# Designing a Binder for UPF0303 Protein CO731_02042

How does a small protein hold a surface that is greasy in one place and crowded with positive charge in another? The target here, UPF0303 protein CO731_02042, poses that problem. Its site mixes a nonpolar strand surface with arginines, a lysine and a few scattered acids. A binder must bury carbon against the first and place charge carefully around the rest.

Every structure and outcome below is computed, not measured in a laboratory.

Target sequence: MAAAEDLDKIAEQEDRLVFERFDEAVAFDIGAAIRARGLSENFPIIVYIRLWDRALFYCALPGSTVNNTEWARRKINVVRTFHRSSYRMVLQKSRTDRTFPVGDALPIDDYVLAGGGFPIRVKGVGVVGAIAVSGLPERQDHEVVVAALCAHLGIPGDELALPPVSSS

Starting binder, 88 residues: GPDPFENFTPEEEALSVMQKQLRRAASDLALEALRHGDEEAAEAAAALVALADRLEDRLFDLIDERAAREDGDDDSEDDRRRRRRRWR

Predicted structure:
Amino acid sequence: MAAAEDLDKIAEQEDRLVFERFDEAVAFDIGAAIRARGLSENFPIIVYIRLWDRALFYCALPGSTVNNTEWARRKINVVRTFHRSSYRMVLQKSRTDRTFPVGDALPIDDYVLAGGGFPIRVKGVGVVGAIAVSGLPERQDHEVVVAALCAHLGIPGDELALPPVSSS
Amino acid sequence: GPDPFENFTPEEEALSVMQKQLRRAASDLALEALRHGDEEAAEAAAALVALADRLEDRLFDLIDERAAREDGDDDSEDDRRRRRRRWR
Repeated sequence: MAAAEDLDKIAEQEDRLVFERFDEAVAFDIGAAIRARGLSENFPIIVYIRLWDRALFYCALPGSTVNNTEWARRKINVVRTFHRSSYRMVLQKSRTDRTFPVGDALPIDDYVLAGGGFPIRVKGVGVVGAIAVSGLPERQDHEVVVAALCAHLGIPGDELALPPVSSS
Repeated sequence: GPDPFENFTPEEEALSVMQKQLRRAASDLALEALRHGDEEAAEAAAALVALADRLEDRLFDLIDERAAREDGDDDSEDDRRRRRRRWR
């Protein structure tokens, strides 16, 4: 069950990818690293990092579109509301149309079930913001963020990467 | 069975809304704690998250109870275990 294995790993990612400190410089370093990788690998992405009250980093790489920017915003709103990565919410809600169920009572234009948003959690403080990537298939958007967080925090990326997709 | 998250009962809806509101409040308080180095604010934010987690757990319990009633004999222990694993 690939979804169940992904959920287990994402829970681990969210528990371990926790900052001792987070500020404008940290946001820039992470954002710049993702931008550099995106340019090197020709990812048509946007990168958006914010605290709840202001943006700290934004860049758009060649090939990205306004829809990527809007989806990044909506992914961040999911993180703010649930304190979980947006890919975790995709897998937990298991929807076919990327909308939250009516019972969640969330404005449809401001939320999306799509991977690529991840909480900025600070040890002893809580979730203070979010980082989002938009422009790749959603599992890859999520993994780009996780890899960048691992690199920044000094955690080997293979410890927290999602398991390979089975191809049998 | 139907998606158990689609049509909440009034109690389930209230828990869903309240736990999200608590998380939103905790986030705002955490940001203030980060900005000012305020340990009391950080402790308050953590307490709000703990309460949100408890309400979410109760929401899951109510959803599981309702799913069992709606599915009757088809709602096995394995189905309940899968739902909890997926959500948790």

On the target, Leu51, Val122, Val125 and Val128 form the greasy part. Arg80, Arg84, Lys93 and Arg95 supply positive charge, and Asp8, Asp53 and Asp104 supply negative charge. The binder brings an N-terminal loop, then helix 1, helix 2 and an arginine-rich helix 3. Each mutant is compared with the template, the best design so far.

## Mutant E56K

Problem: Binder residue 56 sits in helix 2. How does the E56K mutant bind compared with the template?

Solution: It is predicted to bind more weakly. Glu56 forms a salt bridge with target Arg84, whereas Lys56 puts a second positive charge beside it. Repulsion between like charges probably contributes. The template keeps Glu56.

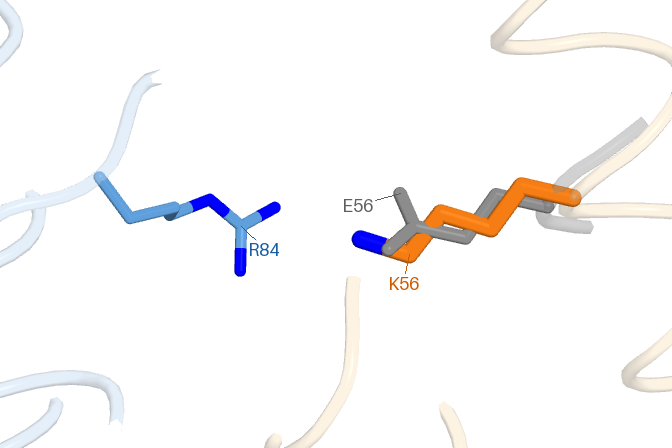
Close-up of E56K, with the old side chain gray, the new one orange and target Arg84 blue. Throughout, dashed lines are the polar contacts of just the one model drawn; the text counts only contacts that most of the models share.

## Mutant R35P

Problem: Residue 35 lies towards the end of binder helix 1. Is R35P a good idea or a bad idea?

Solution: A bad idea, by prediction: binding drops. Arg35 pairs with target Asp53, despite lying near the like-charged Arg54. Pro35 makes no lasting contact, although binder Leu34 now reaches target Leu51. The likely cost is the lost charge pair. Arg35 stays.

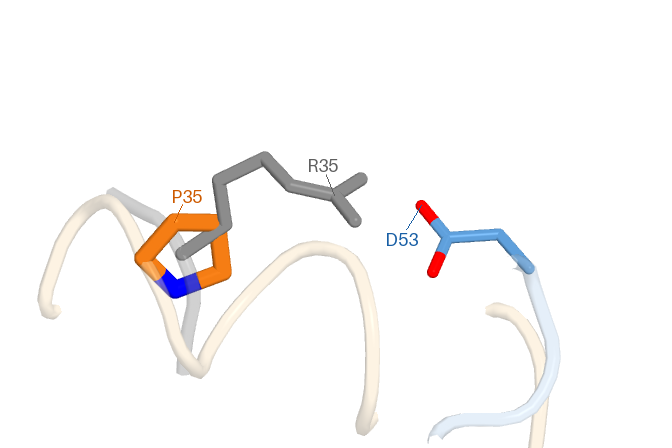
Close-up of R35P with target Asp53.

## Mutant D3Y

Problem: Residue 3 is in the binder's N-terminal loop. Should D3Y be avoided?

Solution: Not necessarily; predicted binding is about the same. Asp3 has a salt bridge with target Arg95. Tyr3 gives that up and lies against target Lys93 and Pro101 instead. Nearby, binder Phe5 loses its contact with Pro101, while Glu6 gains a hydrogen bond to the backbone of Val102. Aromatic contact may offset the lost charge pair. The template is unchanged.

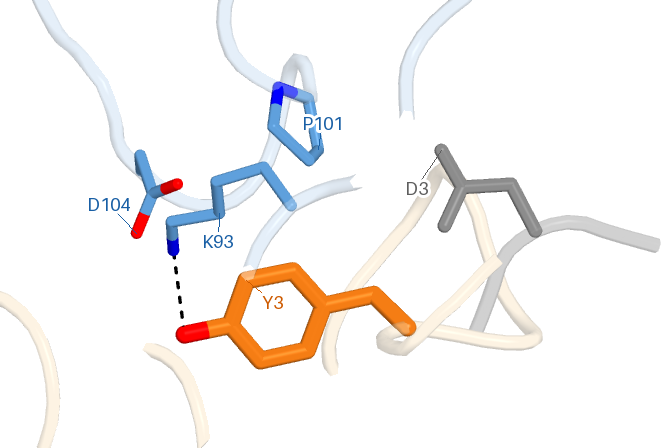
Close-up of D3Y, the old binder laid onto the new pose, with target Lys93, Pro101 and Asp104.

## Mutant A30L + L31Q

Problem: Residues 30 and 31 are neighbors in binder helix 1. How does a mutant carrying both A30L and L31Q compare with the template?

Solution: It is predicted to bind far more weakly. In the template, Ala30 rests on target Val125 and Gly126, and Leu31 covers Leu51 and Asp53. For the mutant, the model settles on no reliable pose, so its new contacts cannot be read. Polar Gln31 may suit a greasy surface poorly, but the pair leaves the blame unassigned. Neither mutation is kept.

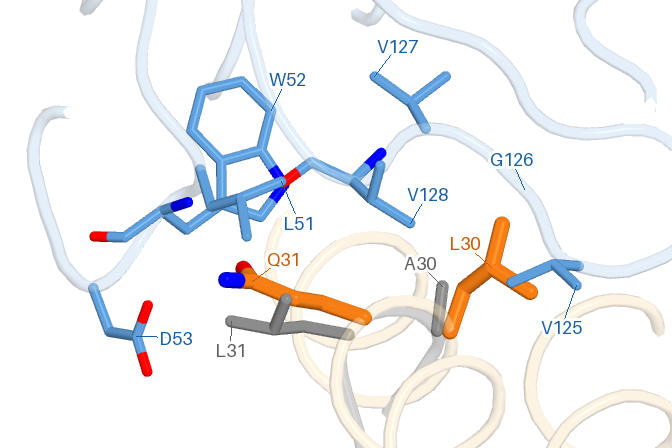
Close-up of L31Q and A30L, the variant laid onto the earlier design's pose, with target Leu51, Trp52, Asp53, Val125, Gly126, Val127 and Val128.

## Mutant A30P

Problem: Position 30 is tested alone, in the same helix. Is A30P a good or bad idea for binding?

Solution: Bad, the model says: binding falls. Pro30 still touches target Val125 but loses Gly126. Binder Leu31 gains Val128, while contacts at binder residues 3, 5 and 86 disappear. Proline fits poorly inside a helix, which may be why distant contacts shift too. Ala30 remains.

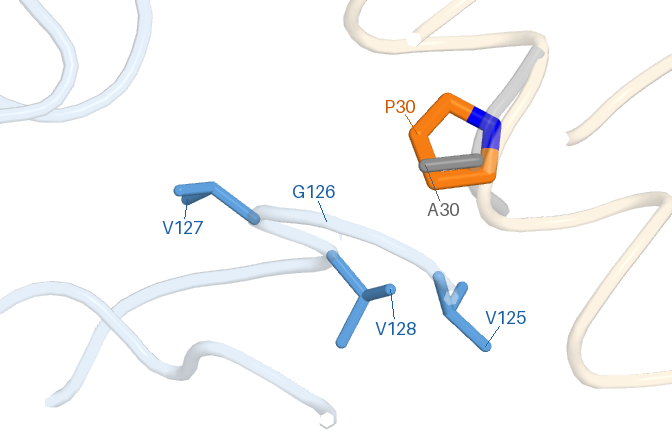
Close-up of A30P with target Val125, Gly126, Val127 and Val128.

## Mutant R23Q + R24W

Problem: Two adjacent arginines in binder helix 1 change together, R23Q and R24W. Should the pair be avoided?

Solution: Not necessarily; the prediction is neutral. Arg23 lies on target Phe82 and His83, and Gln23 keeps only His83. Arg24 sits near like-charged Arg80 and hydrogen-bonds Tyr111; Trp24 instead covers Arg80, Thr81 and Leu106. Salt bridges from binder Asp3, Glu56 and Arg85 vanish, perhaps cancelling what the aromatic ring adds. The template stands.

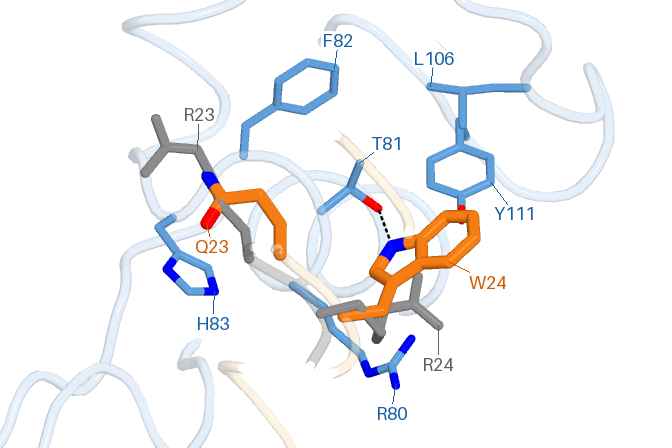
Close-up of R24W and R23Q with target Arg80, Thr81, Phe82, His83, Leu106 and Tyr111.

## Mutant R24K

Problem: R24K changes binder position 24 alone. How does this mutant bind compared with the template?

Solution: Just about as the template does, by prediction. Arg24's contacts with target Arg80 and Tyr111 give way to one with Thr81. Lysine keeps the positive charge, which may be why so little changes. Arg24 stays.

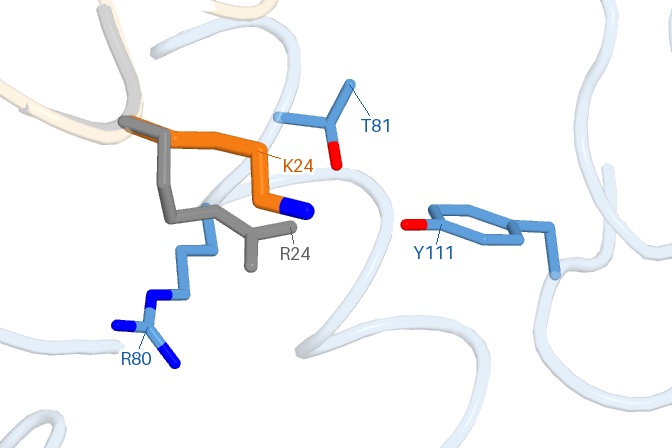
Close-up of R24K with target Arg80, Thr81 and Tyr111.

## Mutant R23Y + S27M

Problem: Residues 23 and 27 are one turn apart on binder helix 1. Are R23Y and S27M together a good or bad idea?

Solution: A bad one in the model, with a large predicted loss of binding. Arg23 contacts target Phe82 and His83, and Ser27 touches Trp52 and hydrogen-bonds His83. The mutant gives no dependable pose, so the replacements' contacts are unknown. Methionine's extra bulk is a possible cause, but this pair cannot isolate it. Both mutations are dropped.

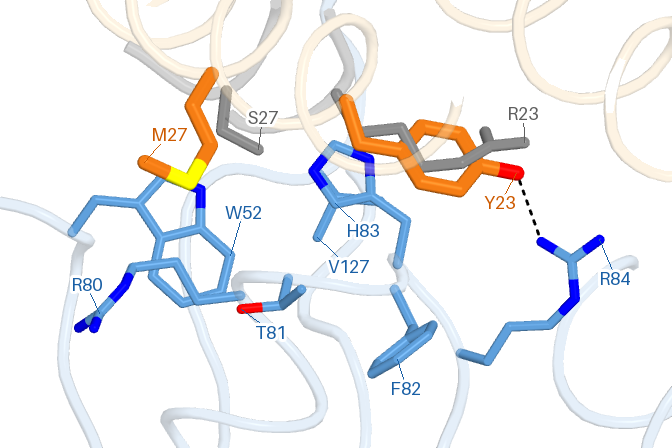
Close-up of R23Y and S27M with target Trp52, Arg80, Thr81, Phe82, His83, Arg84 and Val127.

## Mutant S16K + A42I

Problem: S16K lies in binder helix 1 and A42I in helix 2. Should this combination be avoided?

Solution: Yes, by prediction: binding falls far. Yet Ser16 only grazes target Gly103 and Asp104, and Ala42 only grazes Gly124 and Val125. No trustworthy pose emerges for the mutant, so the contacts explain neither the size of the drop nor which mutation causes it. The template is unchanged.

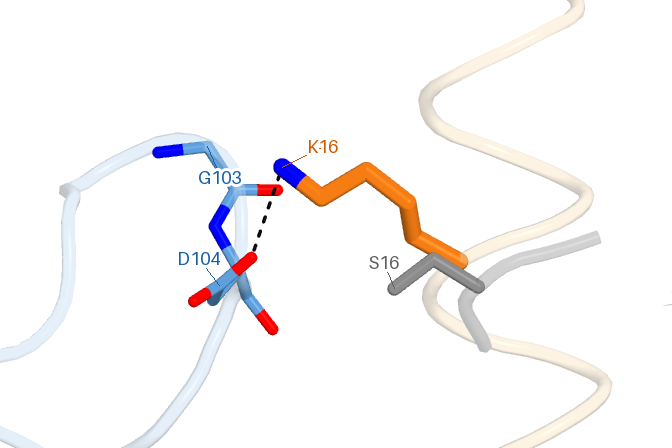
Close-up of S16K with target Gly103 and Asp104.

## Mutant R24I

Problem: Binder position 24 now receives a greasy side chain. How does R24I compare with the template?

Solution: It is predicted to bind more tightly. Ile24 gives up Arg24's hydrogen bond to target Tyr111, but still lies against Arg80 and adds Thr81. Removing a positive charge from beside Arg80 probably helps. R24I joins the template.

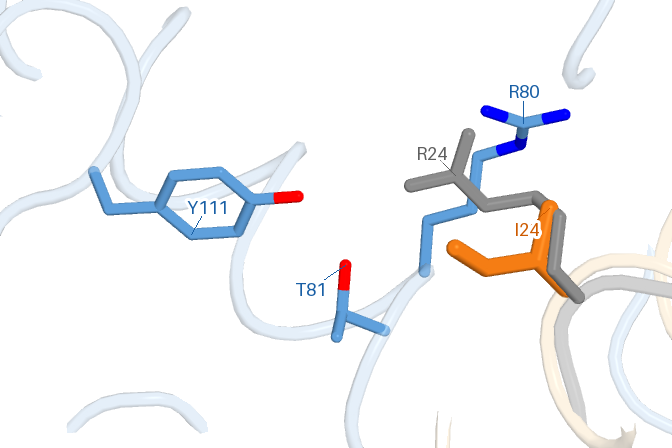
Close-up of R24I with target Arg80, Thr81 and Tyr111.

## Mutant E6D + V17D

Problem: E6D shortens an acid in the binder's loop, and V17D adds one in helix 1. Good idea or bad?

Solution: Good, according to the model: affinity rises. Asp6 keeps Glu6's salt bridge with target Arg95 and gains a hydrogen bond to the backbone of Val102, but leaves Pro101. Position 17 has no lasting target contact before or after. Binder Lys20 loses its salt bridge with Asp104. The new hydrogen bond may help, though the two mutations are not separated. Both enter the template.

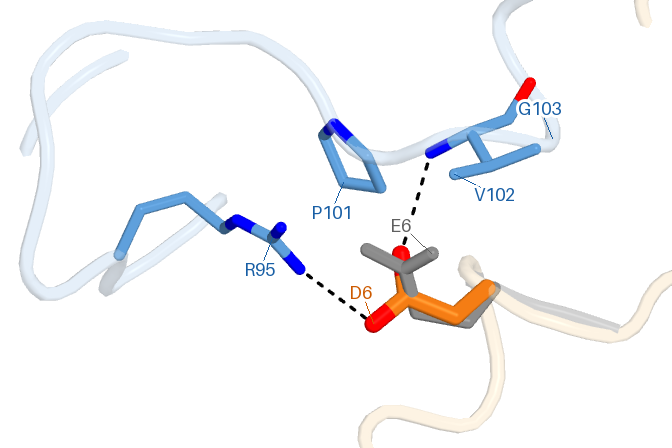
Close-up of E6D with target Arg95, Pro101, Val102 and Gly103.

## Mutant F8L + A67V

Problem: F8L is in the binder's N-terminal loop, and A67V is in helix 2. Should they be avoided?

Solution: No; together they are predicted to improve binding. Leu8 rests on target Gly103 as Phe8 does, and residue 67 has no steady contact either way. Elsewhere, binder Asp6 regains Pro101 and Lys20 regains its salt bridge with Asp104. Those returning contacts may matter, but credit cannot be divided. Both mutations are carried forward.

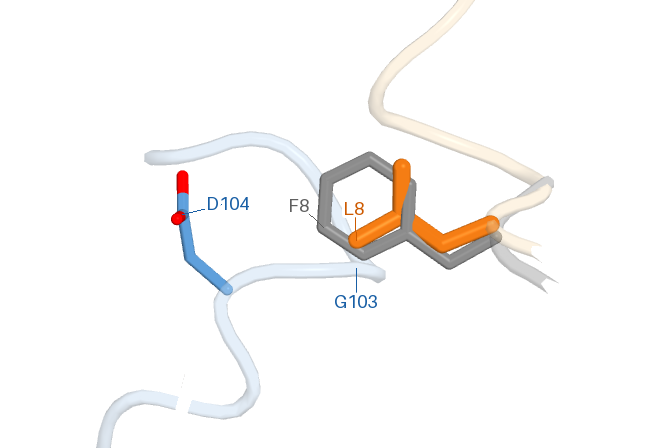
Close-up of F8L with target Gly103 and Asp104.

## Mutant R85Y

Problem: Residue 85 is in binder helix 3. How does R85Y bind compared with the template?

Solution: About equally well, by prediction. In this template, Arg85 only brushes target Asp8. Tyr85 lies against Asp8 and hydrogen-bonds it, while binder Leu31 loses Trp52. The local gain may be offset by that loss. Arg85 stays.

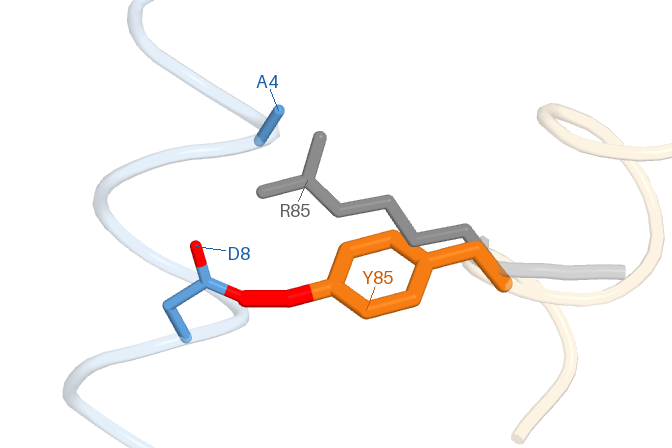
Close-up of R85Y with target Ala4 and Asp8.

## Mutant Q19H + R23Y

Problem: Q19H and R23Y both fall in binder helix 1. Good or bad for binding?

Solution: Neither, the model suggests; binding holds steady. Gln19 has no firm contact, and His19 merely grazes target Phe82. Tyr23 keeps Arg23's contacts with Phe82 and His83 and adds Thr81. Binder Asp6 loses Pro101, and Trp87 loses a backbone hydrogen bond to Arg84. An aromatic ring seems able to replace arginine's reach here. Neither mutation is adopted.

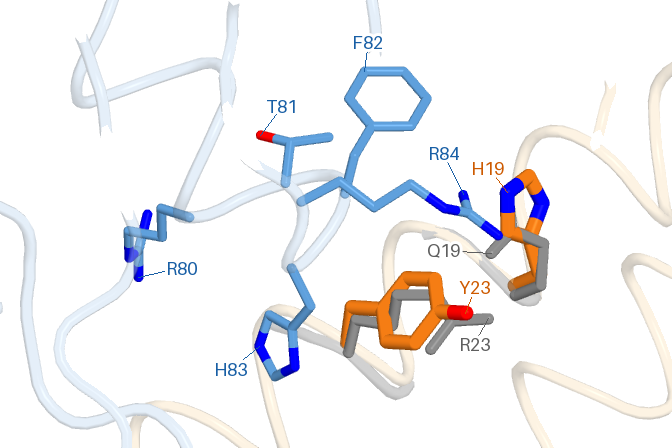
Close-up of R23Y and Q19H with target Arg80, Thr81, Phe82, His83 and Arg84.

## Mutant K20R

Problem: K20R swaps one positive side chain for another in binder helix 1. Should it be avoided?

Solution: Yes, the prediction says; binding drops. Arg20 nevertheless keeps Lys20's contacts with target Thr81, Phe82 and Asp104, and adds Leu106. Binder Glu56 loses its salt bridge with Arg84, but the contacts do not clearly explain the result. Lys20 remains.

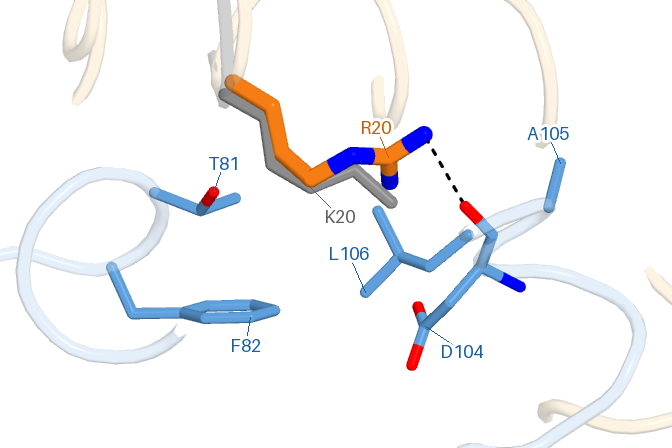
Close-up of K20R with target Thr81, Phe82, Asp104, Ala105 and Leu106.

## Mutant S27G

Problem: S27G removes a side chain from binder helix 1. How does the mutant compare with the template?

Solution: It is predicted to bind more tightly. Ser27 touches target Trp52 and hydrogen-bonds His83, while Gly27 only skims Trp52, His83 and Val127. Binder Ile24 regains Arg80 and Leu31 gains Val128, but Glu56 loses Arg84. Less bulk may let the neighbors sit better; the contact changes alone do not settle it. S27G enters the template.

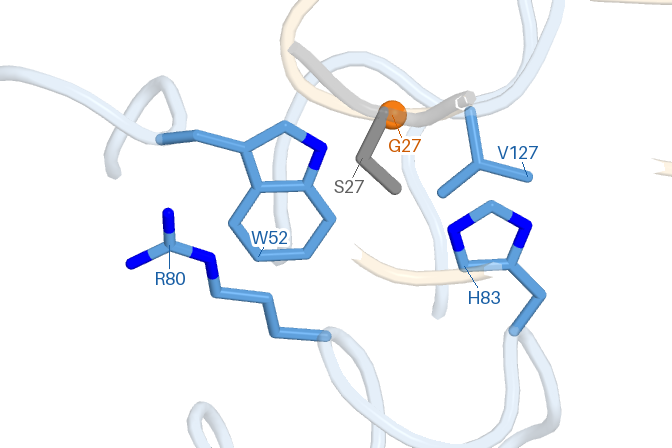
Close-up of S27G with target Trp52, Arg80, His83 and Val127.

## Mutant R23Y + W87R

Problem: R23Y returns, paired with W87R in binder helix 3. Good idea or bad?

Solution: Neither, by prediction; binding is about unchanged. Tyr23 again covers target Thr81, Phe82 and His83. Arg87 loses Trp87's backbone hydrogen bond to Arg84 and only grazes Gln92. Binder Glu56 regains its salt bridge with Arg84, while Arg85 loses Asp8. These gains and losses may balance. The template keeps Arg23 and Trp87.

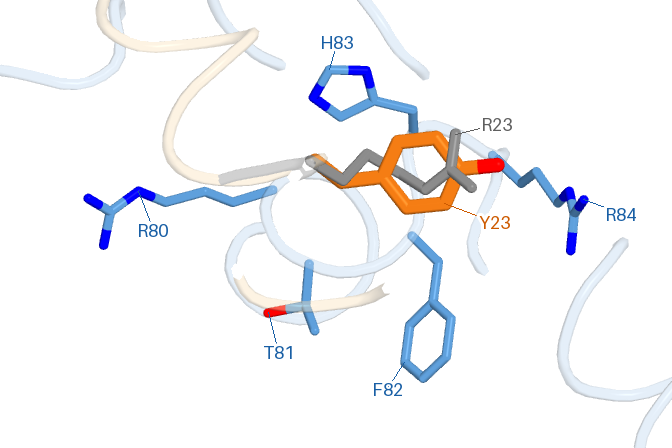
Close-up of R23Y with target Arg80, Thr81, Phe82, His83 and Arg84.

## Mutant R88Q

Problem: Residue 88 ends the binder chain. Should R88Q be avoided?

Solution: Not necessarily; it is predicted to be neutral. Binder Arg88 uses its backbone to hydrogen-bond target Arg84, Arg88 and Gln92. Gln88 keeps the first two. Because the backbone does the work, the side chain may matter little. Arg88 stays.

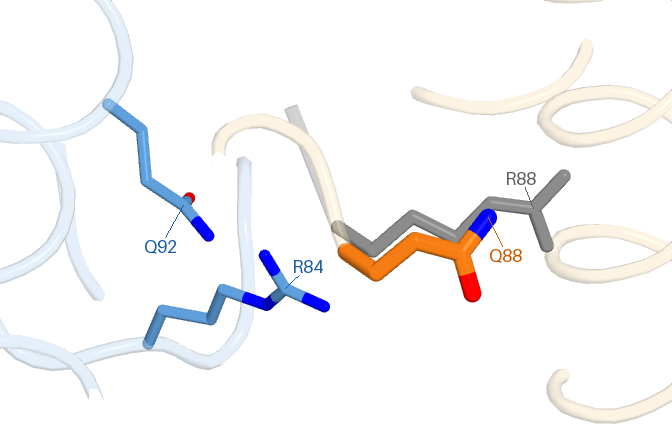
Close-up of R88Q with target Arg84 and Gln92.

## The best design

The best design is the S27G mutant, which also carries E6D, F8L, V17D, R24I and A67V. It is predicted to bind far better than the starting binder.

Best binder sequence: GPDPFDNLTPEEEALSDMQKQLRIAAGDLALEALRHGDEEAAEAAAALVALADRLEDRLFDLIDERVAREDGDDDSEDDRRRRRRRWR

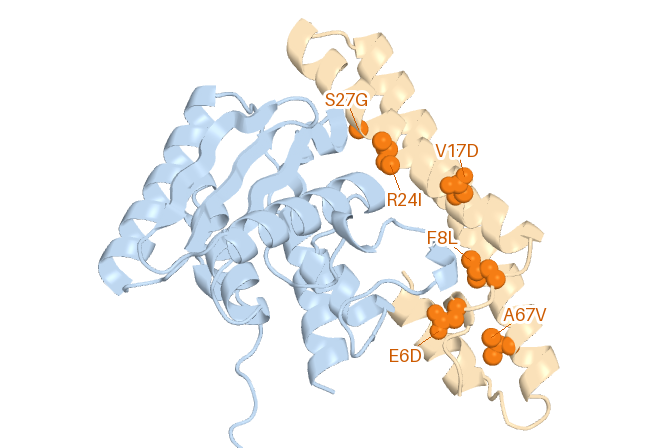
The whole final complex, target pale blue and binder pale orange, with side chains that differ from the start as orange spheres.

## What this target wants from a binder

The predictions favor a helix 1 with small or greasy residues facing the target's strands. Ala30, Leu31 and Leu34 cover Leu51 and the nearby valines. Proline at 30 is disfavored; leucine there was tried only alongside L31Q, so its own effect is open. At 27, glycine is favored over serine. Methionine is suspect, since R23Y is tolerated in other pairs, but it was never tested alone.

Charge needs matching to its neighbor. Arg35 suits Asp53, and Lys20 suits Asp104 better than arginine does, for unclear reasons. Near Arg80, position 24 favors isoleucine over arginine or lysine; tryptophan, tried only with R23Q, gave no gain. Lysine at 56 is best avoided near Arg84, though the best design does without Glu56's salt bridge.

In the loop, acids at 3 and 6 suit Arg95, although Tyr3 is also tolerated. Asp6 and Leu8 each arrived with a partner mutation, so their separate value is uncertain. Positions 85 and 88 accept the single changes tried, which makes them places to adjust other properties at little predicted cost.